Q: What surface does this nanobody cover on its target, a response regulatory domain-containing protein from an Acidobacteriota bacterium?

The target: MPRVLIVDDQKFVRDALRDLLAAKEPYWELSEAANGHEAVDLVRRTTPEVVVLDIVMDGMGGVAAAYEIQAIAPETKIVFISTHYTVGEASIITHLVGTGAFVQKADTARLLIPTIKRLLEEAGQPA

The starting nanobody: QVQLVESGGGLVQAGDSLRLACAASGITFRNMIFGWFRQAPGKEREYIARITARDGTTYYADSVKGRYTISRDNAKNTAYLQMNSLKPEDTANYYCAAVNVDYGRSAGGRPFYWGQGTQVTVSS

Modelled complex:
């Protein structure tokens, strides 16, 4: 049972992503965090297989959260999401942080689940 | 305003060395992960190396491992790329980039920055 943590400071985004994932992958265990600090705390306690992580958030942003998550749970996979950056721009973040895939928020209906499944397969988890 | 300015490029011969510099201004330098990318004409941008913010750990792409060294000098707000044993296939425009590990919405600025590049041309 893959565990997926959804992190975004906007409730309507968390609701939309939860609804998308639950409709298409009903056996995945979903949890949510509204900010980077809450996300890091949840990862420390529960070590989800995947974190879906907004880059631009109030307080601790997604880049800072990803950096902390790598230190405490290096097996946890990260998918960054944002409306603000192109795939080319996001590749700067993923290469320099050293981890993570990227999906634009506008593409989540099409790309988010395939991206998560690929990361789960890399970790040896059933999709 | 944040600015990354690359320098040190030029025309050299195969086997030569060059040192690139990336001078950063308008940022809290120690909070940044620095890296280098390159792009040759007609090719996709290639990741080269990075140096982490906290402990200065370095990572390299396989294509340059053993020949290139990334470093940083927090006192001078500058990151460096030492390139040894240069080959004609290393010819490219070299770009410095930086990611702010402390970026958040209310902090202002951007999560990443990108320079204009410096040209390295290696003749055989």
């Amino acid at each position: 049972m893959p565990r997926v943590l959804i992190v975004d400071d906007q409730k309507f985004v968390r609701d939309a992503l939860r609804d998308l994932l639950a409709a298409k992958e009903p056996y995945w265990e979903l949890s949510e965090a509204a900010n980077g600090h809450e996300a890091v705390d949840l990862v420390r306690r529960t070590t989800p297989e995947v974190v879906v992580l907004d880059i631009v958030m109030d307080g601790m942003g997604g880049v800072a959260a990803a950096y902390e998550i790598q230190a405490i749970a290096p097996e946890t996979k990260i998918v960054f999401i944002s409306t603000h950056y192109t795939v080319g721009e996001a590749s700067i973040i993923t290469h320099l942080v050293g981890t993570g895939a990227f999906v634009q928020k506008a593409d989540t209906a099409r790309l988010l689940i395939p991206t998560i499944k690929r990361l789960l397969e890399e970790a040896g988890q059933p999709a | 305003q944040v600015q990354l300015v690359e320098s040190g490029g030029g025309l050299v011969q195969a086997g030569d060395s060059l040192r690139l510099a990336c001078a950063a201004s308008g940022i809290t330098f120690r909070n940044m992960i620095f890296g280098w990318f390159r792009q040759a004409p007609g090719k996709e941008r290639e990741y080269i190396a990075r140096i982490t913010a906290r402990d200065g750990t370095t990572y390299y792409a396989d294509s340059v491992k053993g020949r290139y060294t990334i470093s940083r000098d927090n006192a001078k707000n500058t990151a460096y790329l030492q390139m040894n044993s240069l080959k004609p296939e290393d010819t490219a425009n070299y770009y410095c980039a930086a990611v702010n590990v402390d970026y958040g919405r209310s902090a202002g600025g951007r999560p990443f920055y990108w320079g204009q590049g410096t040209q390295v041309t290696v003749s055989s």

A: It covers hydrophobic helical patches around the target's Tyr67, Ile92, Ile93 and Leu96, plus loops carrying Asp9 and Asp58. Numbering is sequential along each chain, without antibody conventions. All structures and binding outcomes here are computed, not measured. Each step alters the template, the best nanobody so far.

Q: Are isoleucine in place of Val101 and asparagine in place of Gly104, both in CDR3, predicted to improve on the start?

A: Yes, and this becomes the template. Ile101 still packs against the target's Tyr67 and adds a backbone hydrogen bond to Ala64. Asn104 bonds to the backbone of Gly59, which glycine only grazed. Either could outweigh the bond lost by the binder's Tyr103.

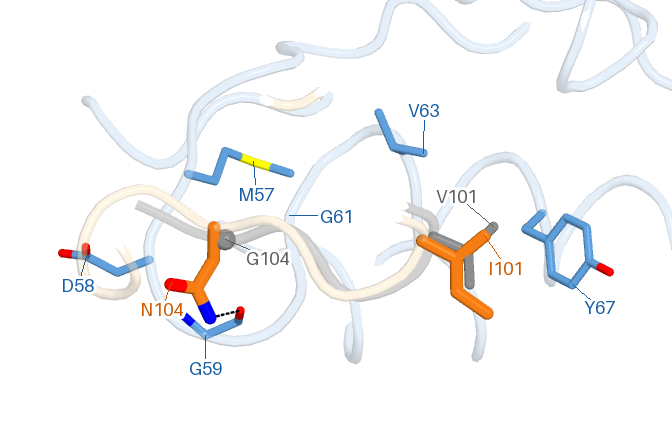
Ile101 and Asn104 near the target's Tyr67 and Gly59, with old side chains gray, new ones orange and target residues blue. Each close-up shows one of several predicted models, with close polar atoms joined by dashes; the text goes by what most predictions agree on, which may be fewer bonds.

Q: Do glutamate in place of Gly35 and lysine in place of Arg105 make the modelled binder stickier?

A: No, far less sticky. Lysine keeps the salt bridge to the target's Asp9 but loses arginine's bridge to Asp58. Glu35, in CDR1, brings a charge near the hydrophobic Ile92 and Leu96, which may also cost.

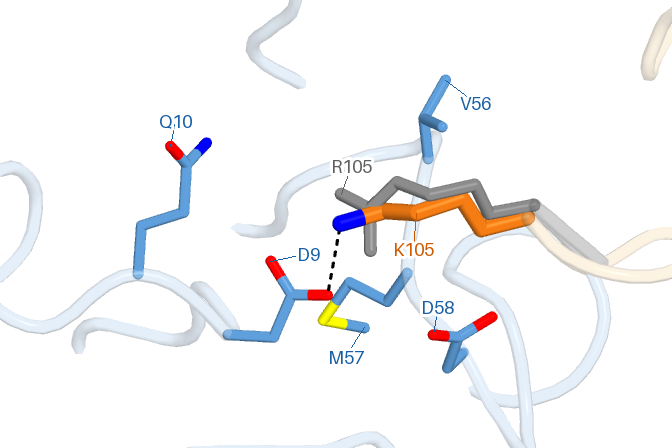
Lys105 beside the target's Asp9 and Asp58.

Q: Assume methionine in place of Arg50 and asparagine in place of Arg105. Is binding predicted to drop?

A: Yes, steeply, and no reliable pose emerges. In CDR2, Arg50 hydrogen-bonds to the backbone of the target's His95 and Leu96, which methionine's side chain cannot do. Asn105 cannot form salt bridges, so the blame is unresolved.

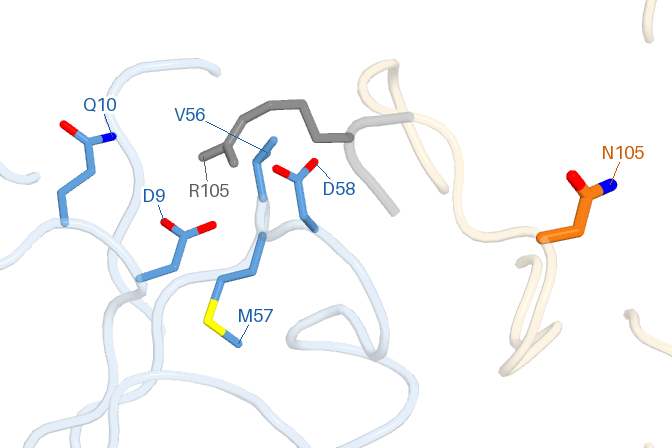
Asn105, laid onto the earlier pose, near the target's Asp9 and Asp58.

Q: How do glutamine in place of Arg105 and valine in place of Pro111 look for predicted binding?

A: Essentially unchanged, so the template stays. Both salt bridges at 105 go, leaving a backbone bond to the target's Gly59. Val111 trades proline's contact with Ile93 for Ile55 and Val63 and bonds to Tyr85, perhaps compensating.

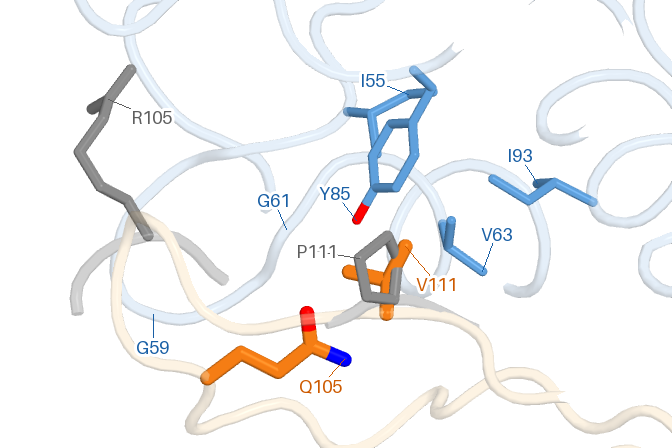
Gln105 and Val111 near the target's Gly59, Val63 and Tyr85, with the old binder laid onto the new pose.

Q: With tyrosine in place of Arg50, methionine in place of both Ala97 and Val99, and isoleucine in place of Arg105, is the predicted binder poorer?

A: Yes, much poorer, with no trustworthy pose. Both arginines are gone, and longer side chains may crowd the target's Ile92 and Leu96, where Val99 fits in the template.

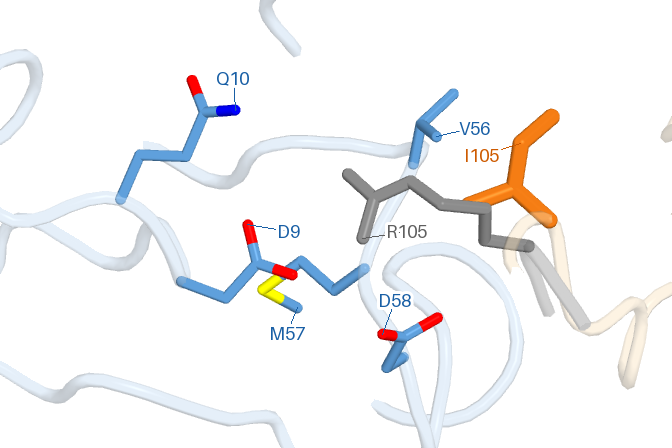
Ile105 with the target's Asp9, Met57 and Asp58.

Q: Are tyrosine in place of Thr52 and phenylalanine in place of Asn104 a predicted improvement?

A: No, roughly equal, and neither is kept. Tyr52 packs against the target's Tyr67, which threonine only brushed. Phe104 rests on Asp58 and Gly59 but gives up asparagine's hydrogen bond. Gain and loss may cancel.

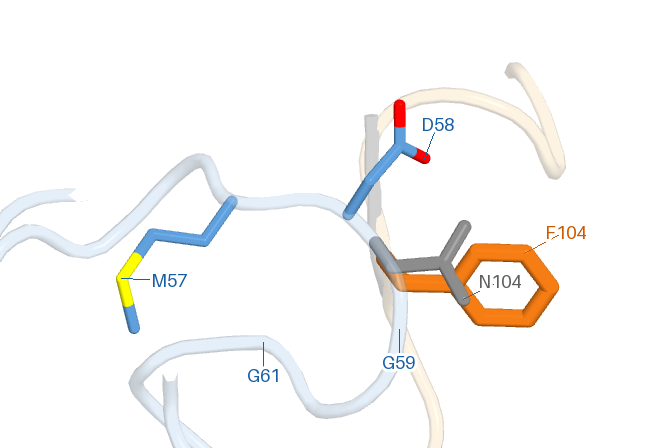
Phe104 beside the target's Asp58 and Gly59.

Q: Do tyrosine in place of both Ile33 and Ser106, valine in place of Ala98, and asparagine in place of Arg105 make the modelled binder stickier?

A: No, less sticky. Tyr33 adds contacts with the target's Val97 and Gln70, while Val98 stays peripheral. Asn105 hydrogen-bonds to Asp58 but loses both salt bridges, and Tyr106 drops serine's bond to Asp58. A weaker hold on that loop may contribute.

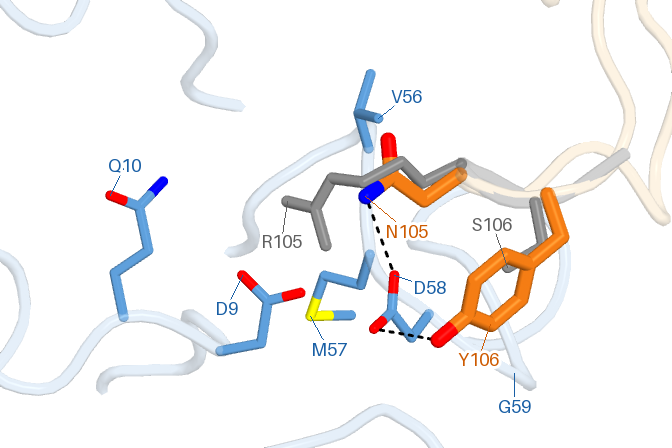
Asn105 and Tyr106 near the target's Asp58.

Q: Assume tyrosine in place of Arg105 and methionine in place of Phe112. Is binding predicted to drop?

A: No, it stays level, and the template stands. Met112 covers the same target residues as phenylalanine, including Ile92 and Ile93. Tyr105 retains only packing on Val56, so arginine's salt bridges again appear dispensable.

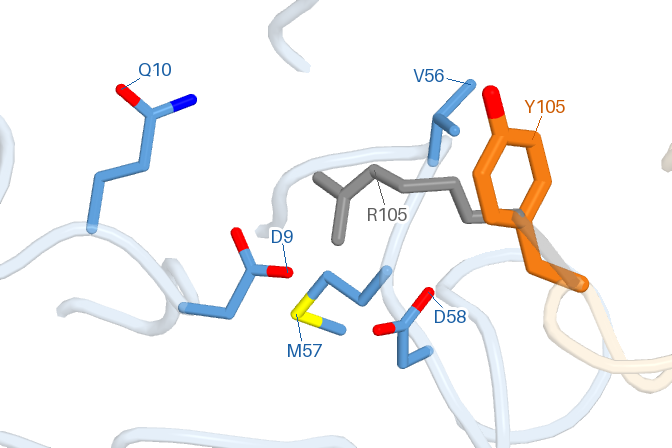
Tyr105 near the target's Val56 and Asp58.

Q: How does predicted binding look with phenylalanine in place of Ile33, histidine in place of Arg50, tryptophan in place of Ile101 and serine in place of Asn104?

A: Very poor. Phe33 and Trp101 preserve contact with the target's Tyr67. However, the shorter His50 loses the bonds to the His95 and Leu96 backbone, and Ser104 loses the bond to Gly59. Those losses plausibly matter.

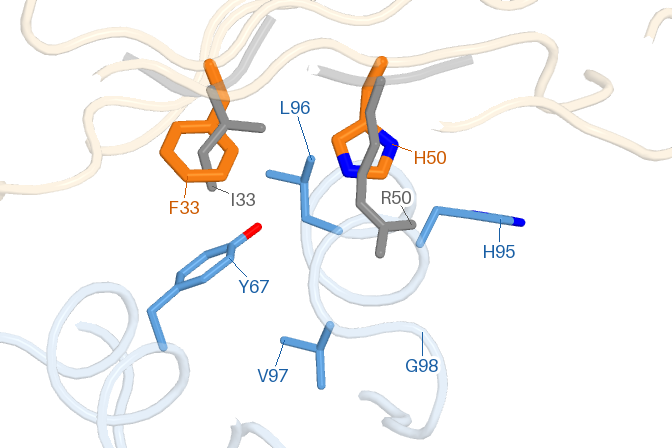
His50 and Phe33 near the target's Tyr67, His95 and Leu96.

Q: With leucine in place of Arg50, threonine in place of Ala98, and tyrosine in place of both Asn104 and Phe112, is the predicted binder poorer?

A: Yes, far poorer. Leu50 touches the target's Leu96 without arginine's hydrogen bonds, suggesting that packing alone is insufficient. Tyr104 loses the Gly59 bond, Tyr112 gains one to Glu89's backbone, and Thr98 makes little contact.

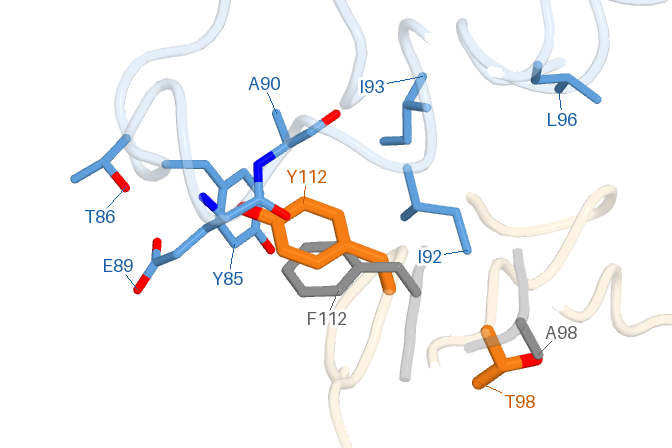
Tyr112 and Thr98 near the target's Glu89, Ile92 and Leu96.

Q: Are valine in place of Ile101, glycine in place of Asn104, proline in place of Arg110 and leucine in place of Pro111 a predicted improvement?

A: No, a setback. Val101 and Leu111 add packing, but Gly104 loses the bond to the target's Gly59, and Pro110 gives up the salt bridge to Glu89. The binder's Val99 also leaves Ile92 and Ile93. No single cause is isolated.

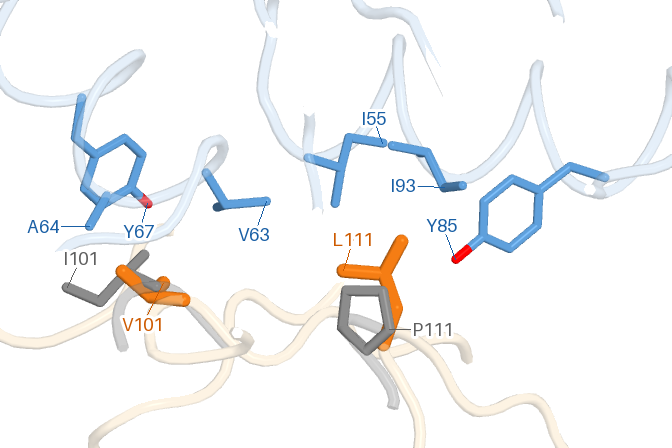
Leu111 and Val101 near the target's Tyr67, Tyr85 and Ile93.

Q: Do proline in place of Ala98 and phenylalanine in place of Asn100 make the modelled binder stickier?

A: No, far less sticky, with no dependable pose. Both original residues hardly meet the target, so contacts explain little. Proline may distort the base of CDR3.

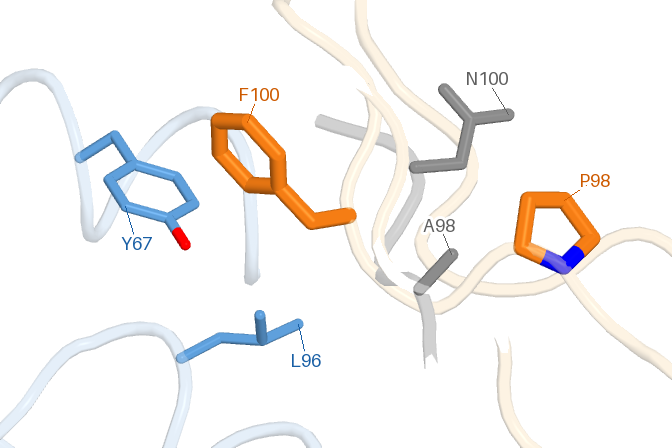
Pro98 and Phe100 with the target's Tyr67 and Leu96.

Q: Assume lysine in place of Arg110 and alanine in place of Phe112. Is binding predicted to drop?

A: No, it rises, giving a new template. Lys110 preserves the salt bridge to the target's Glu89. Ala112 leaves Tyr85 and Glu89 but still touches Ile92 and Ile93. The binder's Tyr47, Ala97 and Ile101 gain packing, so less bulk may allow closer seating.

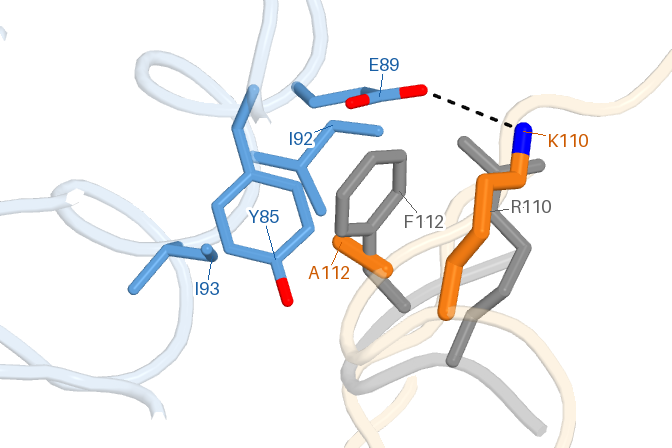
Ala112 and Lys110 beside the target's Glu89, Ile92 and Ile93.

Q: How do lysine in place of Arg50 and proline in place of Tyr103 look for predicted binding?

A: Poor; it deteriorates. Lys50 keeps arginine's backbone bonds, while Pro103 swaps a bond to the target's Tyr85 for one to His37. The binder's Ile101 and Asn104 lose their hydrogen bonds, so a reshaped CDR3 may be responsible.

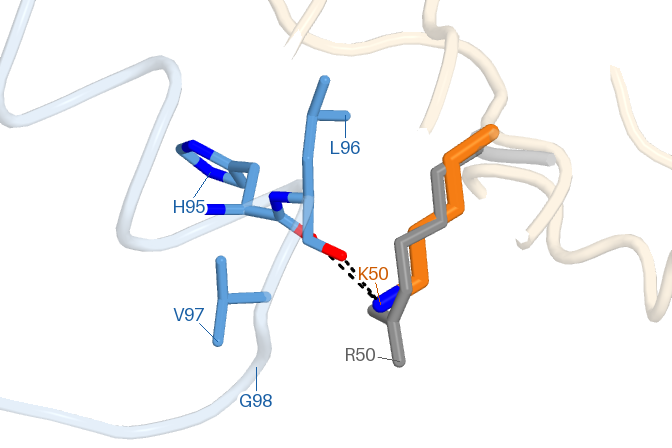
Lys50 beside the target's His95 and Leu96.

Q: With asparagine in place of Ala53 and aspartate in place of Asn100, is the predicted binder poorer?

A: No, equivalent, and the template is unchanged. Asn53, in CDR2, hydrogen-bonds to the target's Tyr67, which alanine only skimmed. Asp100, like asparagine, scarcely reaches Val63.

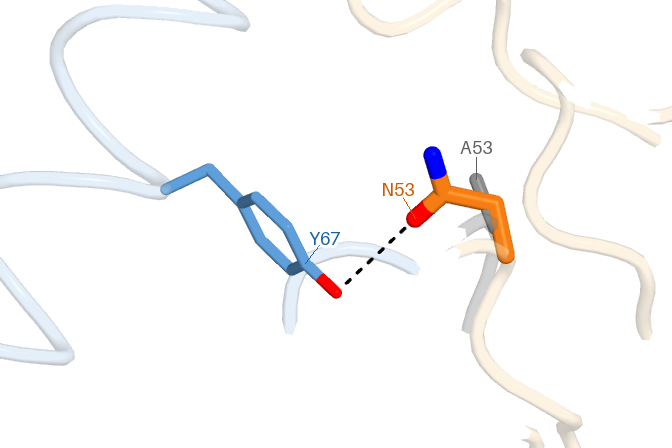
Asn53 beside the target's Tyr67.

Q: Are asparagine in place of Ala53, aspartate in place of both Thr57 and Asn100, and serine in place of Ala107 a predicted improvement?

A: Yes, and all are kept. Asn53 both bonds to and packs against the target's Tyr67, and the binder's Tyr47 takes over from Arg50 in bonding to His95's backbone. Since Asn53 and Asp100 alone were neutral, Asp57 or Ser107 seems to contribute. Neither touches the target steadily, so contacts leave the gain largely unexplained.

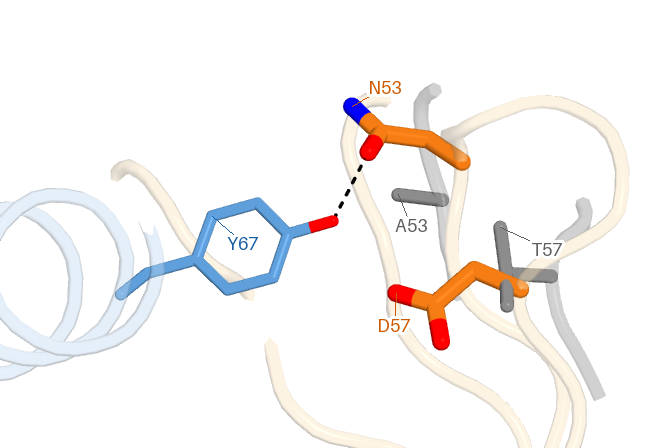
Asn53 and Asp57 with the target's Tyr67.

Q: Which design comes out best?

A: That one, predicted to bind far better than the start. It carries Asn53, Asp57, Asp100, Ile101, Asn104, Ser107, Lys110 and Ala112.

Its sequence: QVQLVESGGGLVQAGDSLRLACAASGITFRNMIFGWFRQAPGKEREYIARITNRDGDTYYADSVKGRYTISRDNAKNTAYLQMNSLKPEDTANYYCAAVDIDYNRSSGGKPAYWGQGTQVTVSS

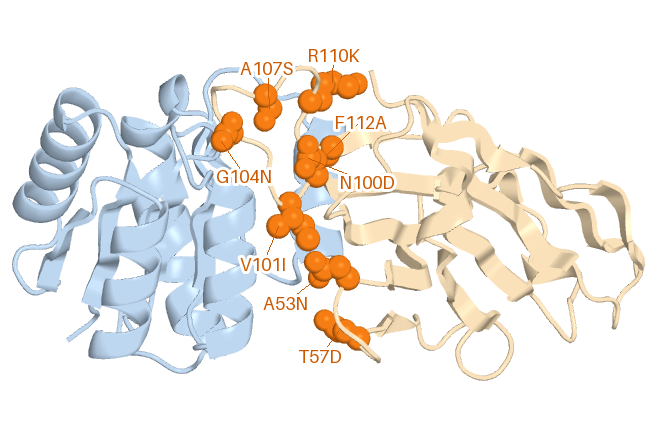
The final complex, target pale blue and binder pale orange, with substituted side chains as orange spheres.

Q: What does this target want from a binder?

A: The predictions favor hydrophobic cover for the target's Ile92, Ile93 and Leu96, supplied by the binder's compact Ala97, Val99, Pro111 and Ala112 and its framework aromatics Phe37, Tyr47 and Trp114. The target's Tyr67 suits packing from the binder's Ile33 and Ile101, with polar Asn53 alongside.

Around that core, they favor arginine at binder position 50 and asparagine at 104, both bonding to target backbone, and a positive charge at 110 facing the target's Glu89. The binder's Arg105 pairs with the target's aspartates, though variants with glutamine or tyrosine there hold level.

They disfavor replacing the binder's Arg50, especially with side chains that lose its hydrogen bonds, and disfavor glutamate at 35 and proline at 98, 103 or 110. Each of those substitutions comes with others, so these warnings remain inferences.